# Side-chain swaps in a minibinder for a Streptomyces SRPBCC protein

The target was an SRPBCC domain-containing protein from Streptomyces.

Target sequence: MRTRRSIDTHVDIDAPVQAVWEAVTDLERYRDWNPFIIDASGRIEAGARLHLRMQRPMKTEEETHTPTVTALHEGRLLQWSGIIKHPAFFRARHSFVLEERDGGVRLRQLEEFGGLSMPLAGAMVWRIEQGFMLMNAALKVRAESLVAAS

Starting binder: MEEFELIFQDERVAVVRKGKKAYHILFSPEGEAYLYEYKDGKLIINKIKKKKVSEIEDKSLKKLLIKRIKKYKKK

The predicted pose of the binder on its target:
């Protein structure tokens, strides 16, 4: 059995791509709605370093990460990458992919893991996936509320 | 008059809403529910153990949780 090296989740959002993109990229607002990335700051710009505070799903602990934006295509892709040092060293690449579908958006939230100490990370990958699923639902609610509020 | 309605769910998460109030709910494999709610700009997380579900005052929320927690029970 191979150790899991990726997470691939999605949610279908009934909102224009601009509203979904706003929900994803307005990092200063994450602390108002995001139950997984509970605070975030930094410029959404290729090469910029972000500061993320993340709540560990089903736990009380929080983690701080400082990834770098590695890809940015307006309205389509935001990707950042960094090194996670605990409990073992590995690289994580986090992607938000927006795909327009029948008057709405499919938001994919992906993470790819690589590095020297991955073999013991299976429970961690599962837990991060729960966080992605929690965040996907919150992104749907947030993006759709941005449309209703106008 | 207003009751909590299920507005989203998948295998692990449910979102329920009554008016402007919403819970984002993450279910553990052991059948416990973690209710996430923003109150005054702060994230509040409440863990509801199986035995505590009956103590929930809101009837519609209680019903939704009972159904979902049973689904994750190991049998």
């Amino acid at each position: 059995m191979r150790t899991r090296r990726s997470i691939d989740t999605h949610v279908d959002i009934d909102a224009p791509v601009q509203a979904v993109w706003e929900a994803v990229t307005d990092l200063e607002r994450y602390r108002d709605w995001n139950p997984f990335i509970i605070d975030a700051s930094g410029r959404i710009e290729a090469g910029a370093r972000l500061h993320l505070r993340m709540q560990r799903p089903m736990k009380t602990e929080e983690e701080t990460h400082t990834p770098t934006v590695t890809a940015l295509h307006e309205g389509r892709l935001l990707q950042w990458s960094g090194i996670i040092k605990h409990p073992a060293f590995f690289r994580a690449r986090h992607s938000f992919v927006l795909e327009e579908r029948d008057g709405g958006v499919r938001l994919r939230q992906l993470e790819e893991f690589g590095g020297l100490s991955m073999p013991l990370a299976g429970a961690m990958v599962w837990r991060i996936e729960q966080g992605f699923m929690l965040m996907n639902a919150a992104l749907k609610v947030r993006a759709e509320s941005l449309v209703a509020a106008s | 008059m207003e009751e909590f309605e299920l507005i989203f769910q998948d295998e692990r998460v449910a979102v329920v809403r009554k008016g402007k109030k919403a819970y984002h709910i993450l279910f553990s494999p052991e059948g416990e529910a973690y209710l996430y709610e923003y109150k005054d700009g702060k994230l509040i997380i409440n863990k509801i153990k199986k035995k505590k579900v009956s103590e929930i005052e809101d009837k519609s929320l209680k019903k939704l949780l009972i159904k979902r927690i049973k689904k994750y029970k190991k049998k």

Every structure and outcome here came from computation, with no assay behind it.

## The second strand and the binder's tail

We begin with V15K. On the binder's second strand, V15 only grazed A137 and V141, two helical residues of the target. In this model, the swap appeared to leave the binder far worse at binding, and the starting design remained the template, the best design so far.

The lysine still brushed V141, but the whole binder shifted. Its F8 lost the target's V11, its E11 lost M133, and its R12 lost a hydrogen bond to Q130. New packing by the binder's L26, S28 and L43 did not compensate. A long, charged side chain probably sat poorly against this nonpolar patch.

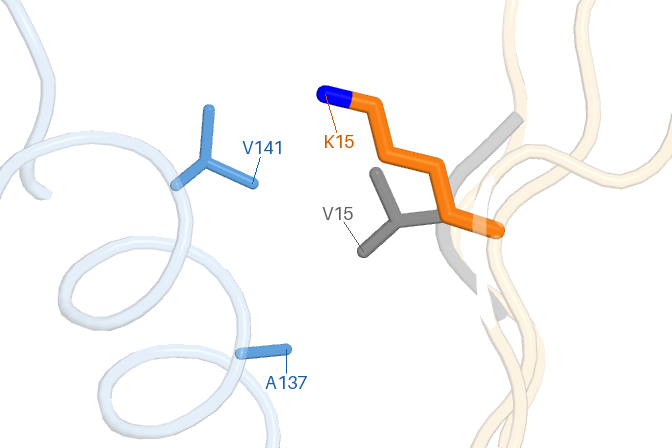
V15K beside the target's A137 and V141, with the old side chain in gray, the new one in orange and target residues in blue. Each close-up shows one of several predicted models, with close polar atoms joined by dashes; the discussion ignores those that don't recur across predictions.

Next came K74N, in the binder's tail, where the lysine had no steady contact with the target. Predicted affinity improved, and this variant became the template.

The asparagine made no steady contact either, and the differences lay elsewhere. The binder's Y38 moved its hydrogen bond from the backbone of the target's N34 to that of W33, and stopped packing on D32. The binder's L43 gained a backbone-to-backbone hydrogen bond with D32, while its I45 let go of the target's Q55. The contacts did not reveal how the tail brought this about.

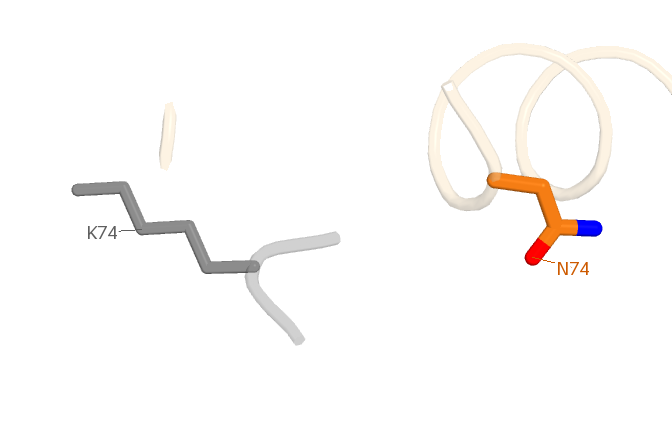
K74N, with the old binder laid onto the new pose and no target residue near enough to draw.

## The edge facing the target's D32 and W33

Now to Y38L, on the binder's fourth strand. The tyrosine lay against the target's W33 and hydrogen-bonded to its backbone. The mutation compromised predicted affinity, so the template stood.

Leucine managed only a glancing contact with the target's D32. Shorter than tyrosine and without a hydroxyl, it presumably could replace neither the ring's packing nor the hydrogen bond.

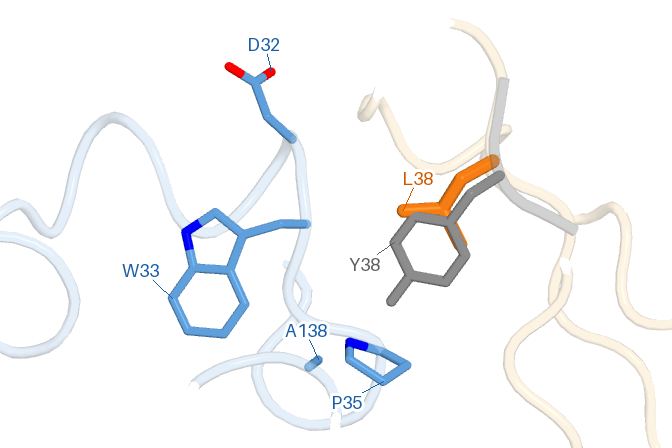
Y38L with the target's D32, W33, P35 and A138.

In the following loop of the binder, G41D replaced a glycine that just brushed the target's D32 and W33. The modelled binder seemed no better or worse at binding, and the swap was not kept.

The aspartate stayed in faint contact with D32, and farther along, the binder's N46 gained a hydrogen bond to the target's Q55. Two neighbouring acids might repel, but this position was probably too peripheral for that to matter much.

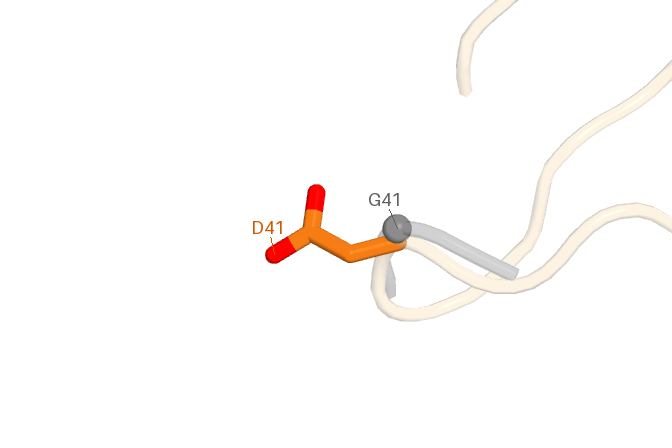
G41D, with no target residue close enough to be drawn.

## The first two strands

F8L took us to the binder's first strand, where the phenylalanine rested on the target's V11, A137 and K140. Computed affinity after the swap was greatly reduced, and the template did not change.

The variant had no reliable docked arrangement, so its contacts could not be read. Leucine is hydrophobic too, which suggested that the site needed more than that, perhaps a broad, flat ring to span the target's strand and helix.

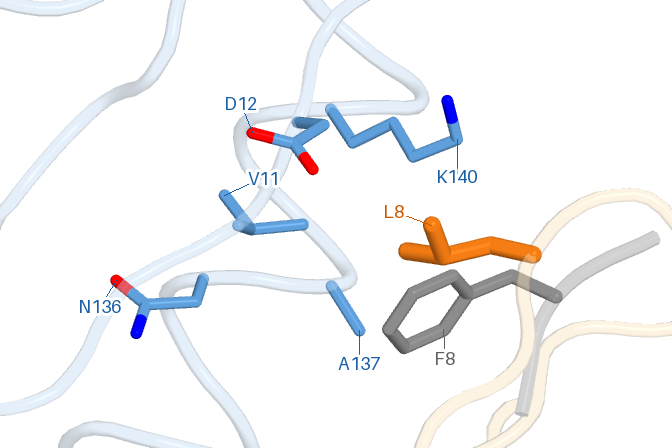
F8L laid onto the earlier design's pose, with the target's V11, D12, N136, A137 and K140.

V15P returned to the binder valine that lightly touched the target's A137 and V141. This mutation severely compromised predicted affinity and was dropped.

The prediction could not place the binder with any confidence. Proline lacks a backbone amide hydrogen and fits poorly within a sheet, so it may have distorted the strand itself.

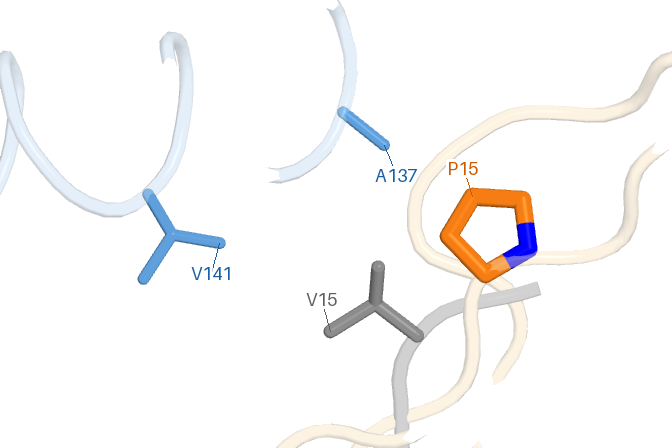
V15P with the target's A137 and V141.

## Across the face of the sheet

With Y38H, the swap again fell on the binder tyrosine that packed on the target's W33 and bonded to its backbone. In the model, histidine left the binder worse at binding, and the template kept its tyrosine.

The smaller ring packed against the target's D32, W33 and N34, but the hydrogen bond was absent. Notice that touching more residues did not help. Leucine and histidine may both have lacked the reach of tyrosine's ring and hydroxyl.

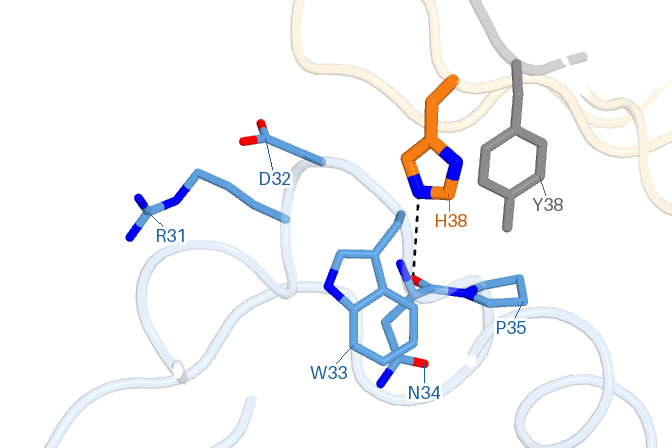
Y38H, with the old binder laid onto the new pose, beside the target's R31, D32, W33, N34 and P35.

On the binder's third strand, H24L replaced a histidine that sat against the target's A138 and V141. Predicted affinity was essentially unchanged, and the swap was not carried forward.

Leucine packed on the target's P35 and L134 instead. The binder's I7 picked up the target's L146, and its R12 gained packing and a backbone hydrogen bond at W126, but its Y38 lost both contacts with W33. The gains and losses plausibly cancelled.

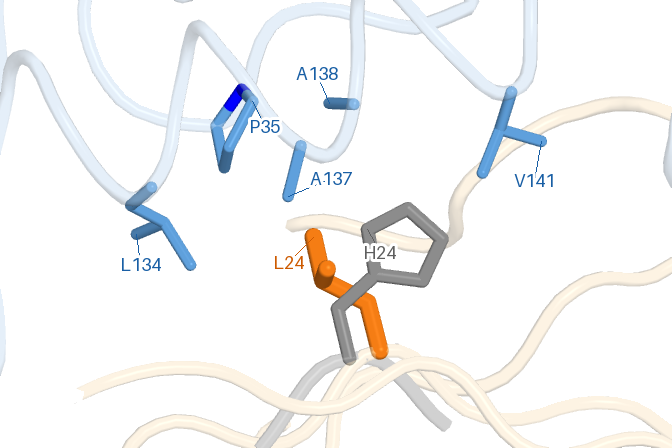
H24L among the target's P35, L134, A137, A138 and V141.

Then came V15A, at the binder valine that skimmed the target's A137 and V141. The mutation cut predicted affinity sharply, leaving the template in place.

Alanine kept both light contacts. Elsewhere, the binder's I7 gained the target's V141 and its Y38 gained D32, while its L43 lost the backbone bond to D32. These modest changes hardly explained so large a drop. Valine favors strands more than lysine, proline or alanine does, so its role may have been to support the binder's sheet.

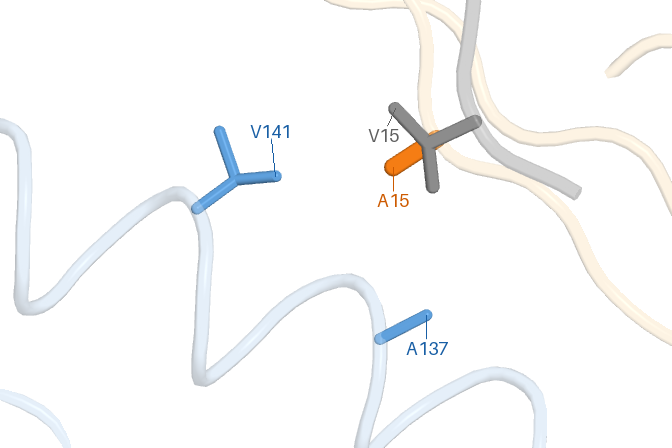
V15A next to the target's A137 and V141.

## Beside the target's loops

L43I exchanged one isomer for another in a binder loop. The leucine packed on the target's P35, and its backbone hydrogen-bonded to that of D32. In this model, the binder appeared worse at binding, so leucine stayed.

Isoleucine packed on the target's P35 and I38, but the backbone bond disappeared, and the binder's Y36 lost P35. The binder's R12 gained a salt bridge to the target's E129, and its Y38 gained packing on D32 and a bond to the N34 backbone, without rescuing the variant. Branching closer to the main chain may have nudged the loop out of position.

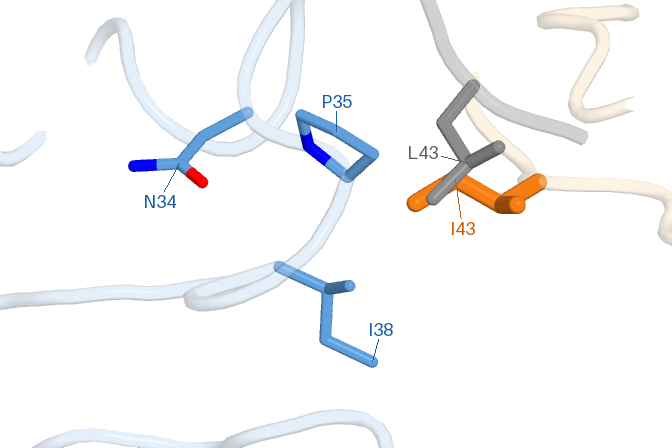
L43I, with the old binder laid onto the new pose, near the target's N34, P35 and I38.

L26H changed a leucine on the binder's third strand that nestled against the target's P57, M58 and Q130. Expected affinity after the swap was much reduced, and the template was retained.

Histidine kept all three neighbours and even added a hydrogen bond to Q130, so the contacts alone did not explain the result. One likely reading was that burying a polar ring beside proline and methionine cost more than the bond repaid.

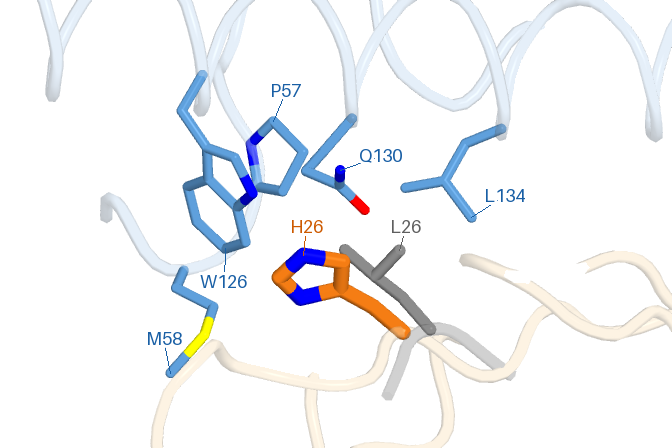
L26H with the target's P57, M58, W126, Q130 and L134.

## Along the target's long helix

V13L enlarged a valine on the binder's second strand that packed on the target's M133 and L134. The mutation badly compromised predicted affinity and was set aside.

No dependable binding geometry emerged. The longer side chain may have crowded the helix, or served the strand less well than valine did.

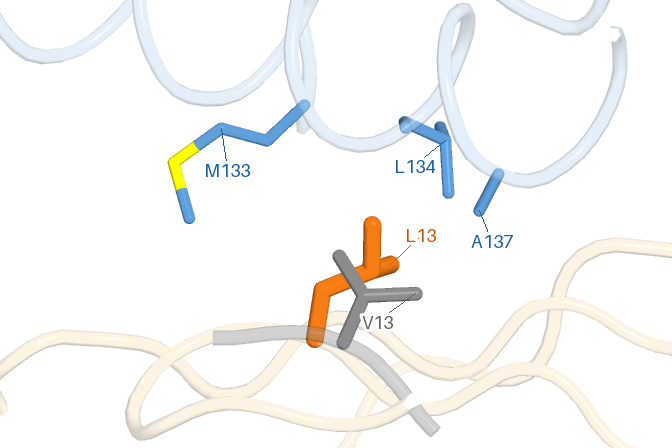
V13L facing the target's M133, L134 and A137.

V13A made the same binder valine smaller, again opposite the target's M133 and L134. The modelled binder appeared far worse at binding, and valine remained in the template.

Once more, the binder's placement was uncertain. With both a larger and a smaller side chain faring so poorly, the position seemed to need valine's size, its strand-friendly branching, or both.

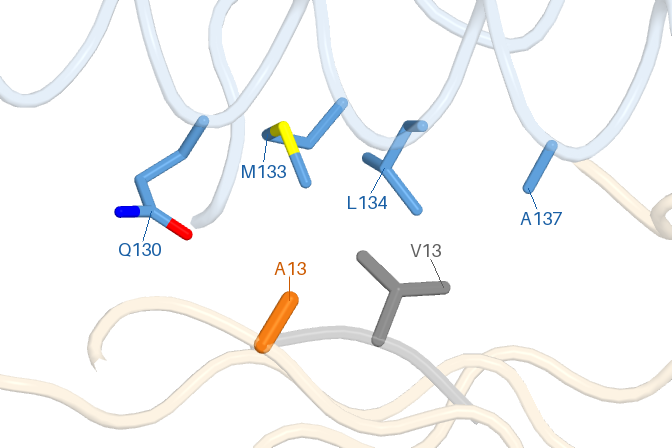
V13A with the target's Q130, M133, L134 and A137.

F8Y added a hydroxyl to the binder ring that lay on the target's V11, A137 and K140. Predicted affinity improved, and this variant, still carrying N74, became the template.

Tyrosine kept the same three partners. The binder's L26 took up packing on the target's L134 as its V13 gave that up, and its N46 gained a hydrogen bond to Q55. Set beside F8L, this supported the need for an aromatic ring. The hydroxyl showed no hydrogen bond to the target, so the benefit may have come from a subtle reseating of the binder.

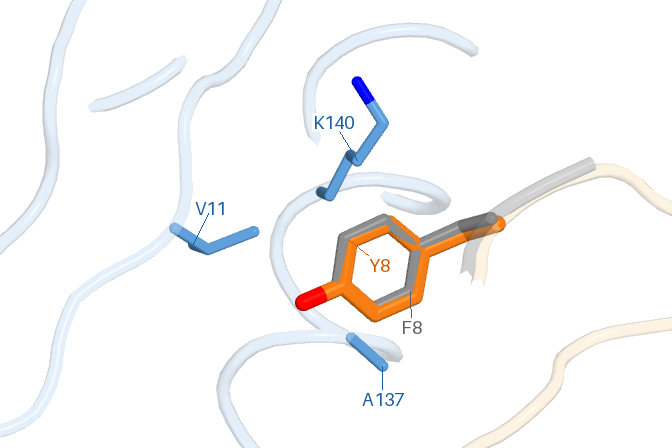
F8Y against the target's V11, A137 and K140.

In the loop between the binder's first two strands, D10E lengthened an aspartate that only brushed the target's M133. The mutation compromised computed affinity and was not adopted.

Glutamate had no steady target contact. The binder's V13 regained L134, but its R12 lost both the hydrogen bond to Q130 and its packing on M133, and its Y36 lost a bond to the backbone of the target's M58. Since the charge was the same, the shorter aspartate had probably helped shape the turn that presented R12.

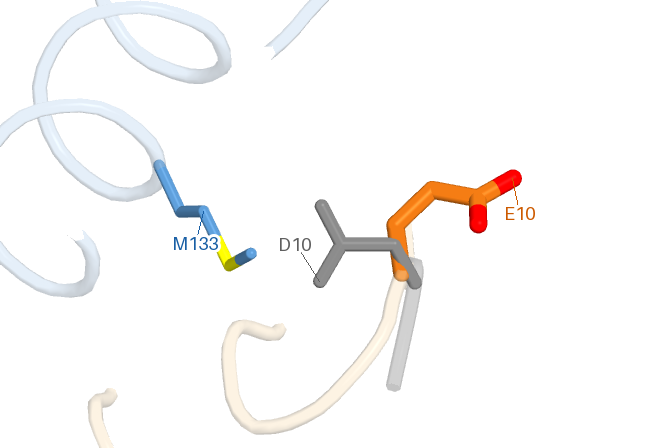
D10E near the target's M133.

V15A was then tried on the template carrying Y8, where the binder's valine still lightly touched the target's A137 and V141. In this model, the swap appeared to leave the binder far worse at binding, and the template held.

Alanine again preserved the faint contacts. The binder's R12, V13 and Y38 gained packing on the target's W126, L134 and D32, respectively. However, hydrogen bonds vanished from R12 to Q130, from Y38 to W33 and from L43 to D32. Losses that far apart fitted the idea that valine steadied the whole sheet.

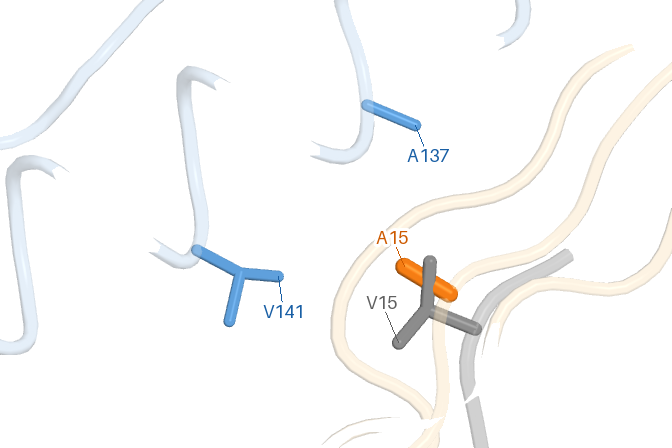
V15A in the Y8 template, with the target's A137 and V141.

## The whole interface

The best design overall carried K74N and F8Y. It was predicted to bind better than the starting design, with a confidently modelled interface.

Final binder: MEEFELIYQDERVAVVRKGKKAYHILFSPEGEAYLYEYKDGKLIINKIKKKKVSEIEDKSLKKLLIKRIKKYKNK

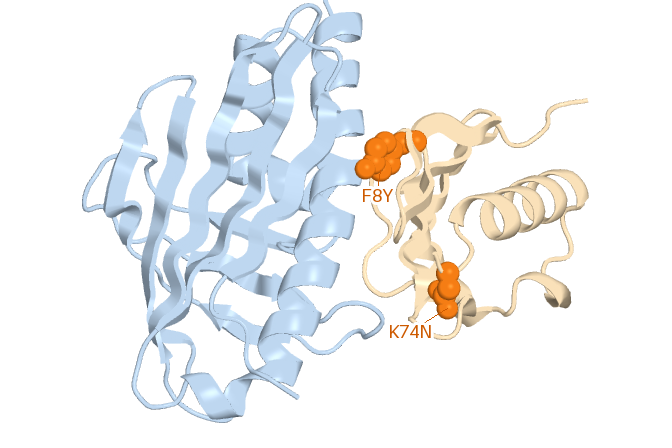
The final complex, with the target in pale blue, the binder in pale orange and the side chains that differ from the start as orange spheres.

So what did this target want? Along its long helix, the predictions favored an aromatic ring at binder position 8, tyrosine over phenylalanine, and valines at 13 and 15. They preferred nonpolar leucine to histidine at 26, against the target's M58 and L134, and aspartate to glutamate at 10, near where the binder's R12 bonded to Q130. At the edge formed by the target's D32, W33 and P35, they favored tyrosine at binder position 38 and leucine at 43, each combining packing with a hydrogen bond to the target's backbone.

Binder positions 24 and 41 tolerated the one swap each received, and asparagine at 74 helped for unclear reasons. The predictions argued against resizing the second strand's valines, putting charge or proline at 15, shrinking the rings at 8 and 38, or giving up nonpolar character at 26 for an extra hydrogen bond.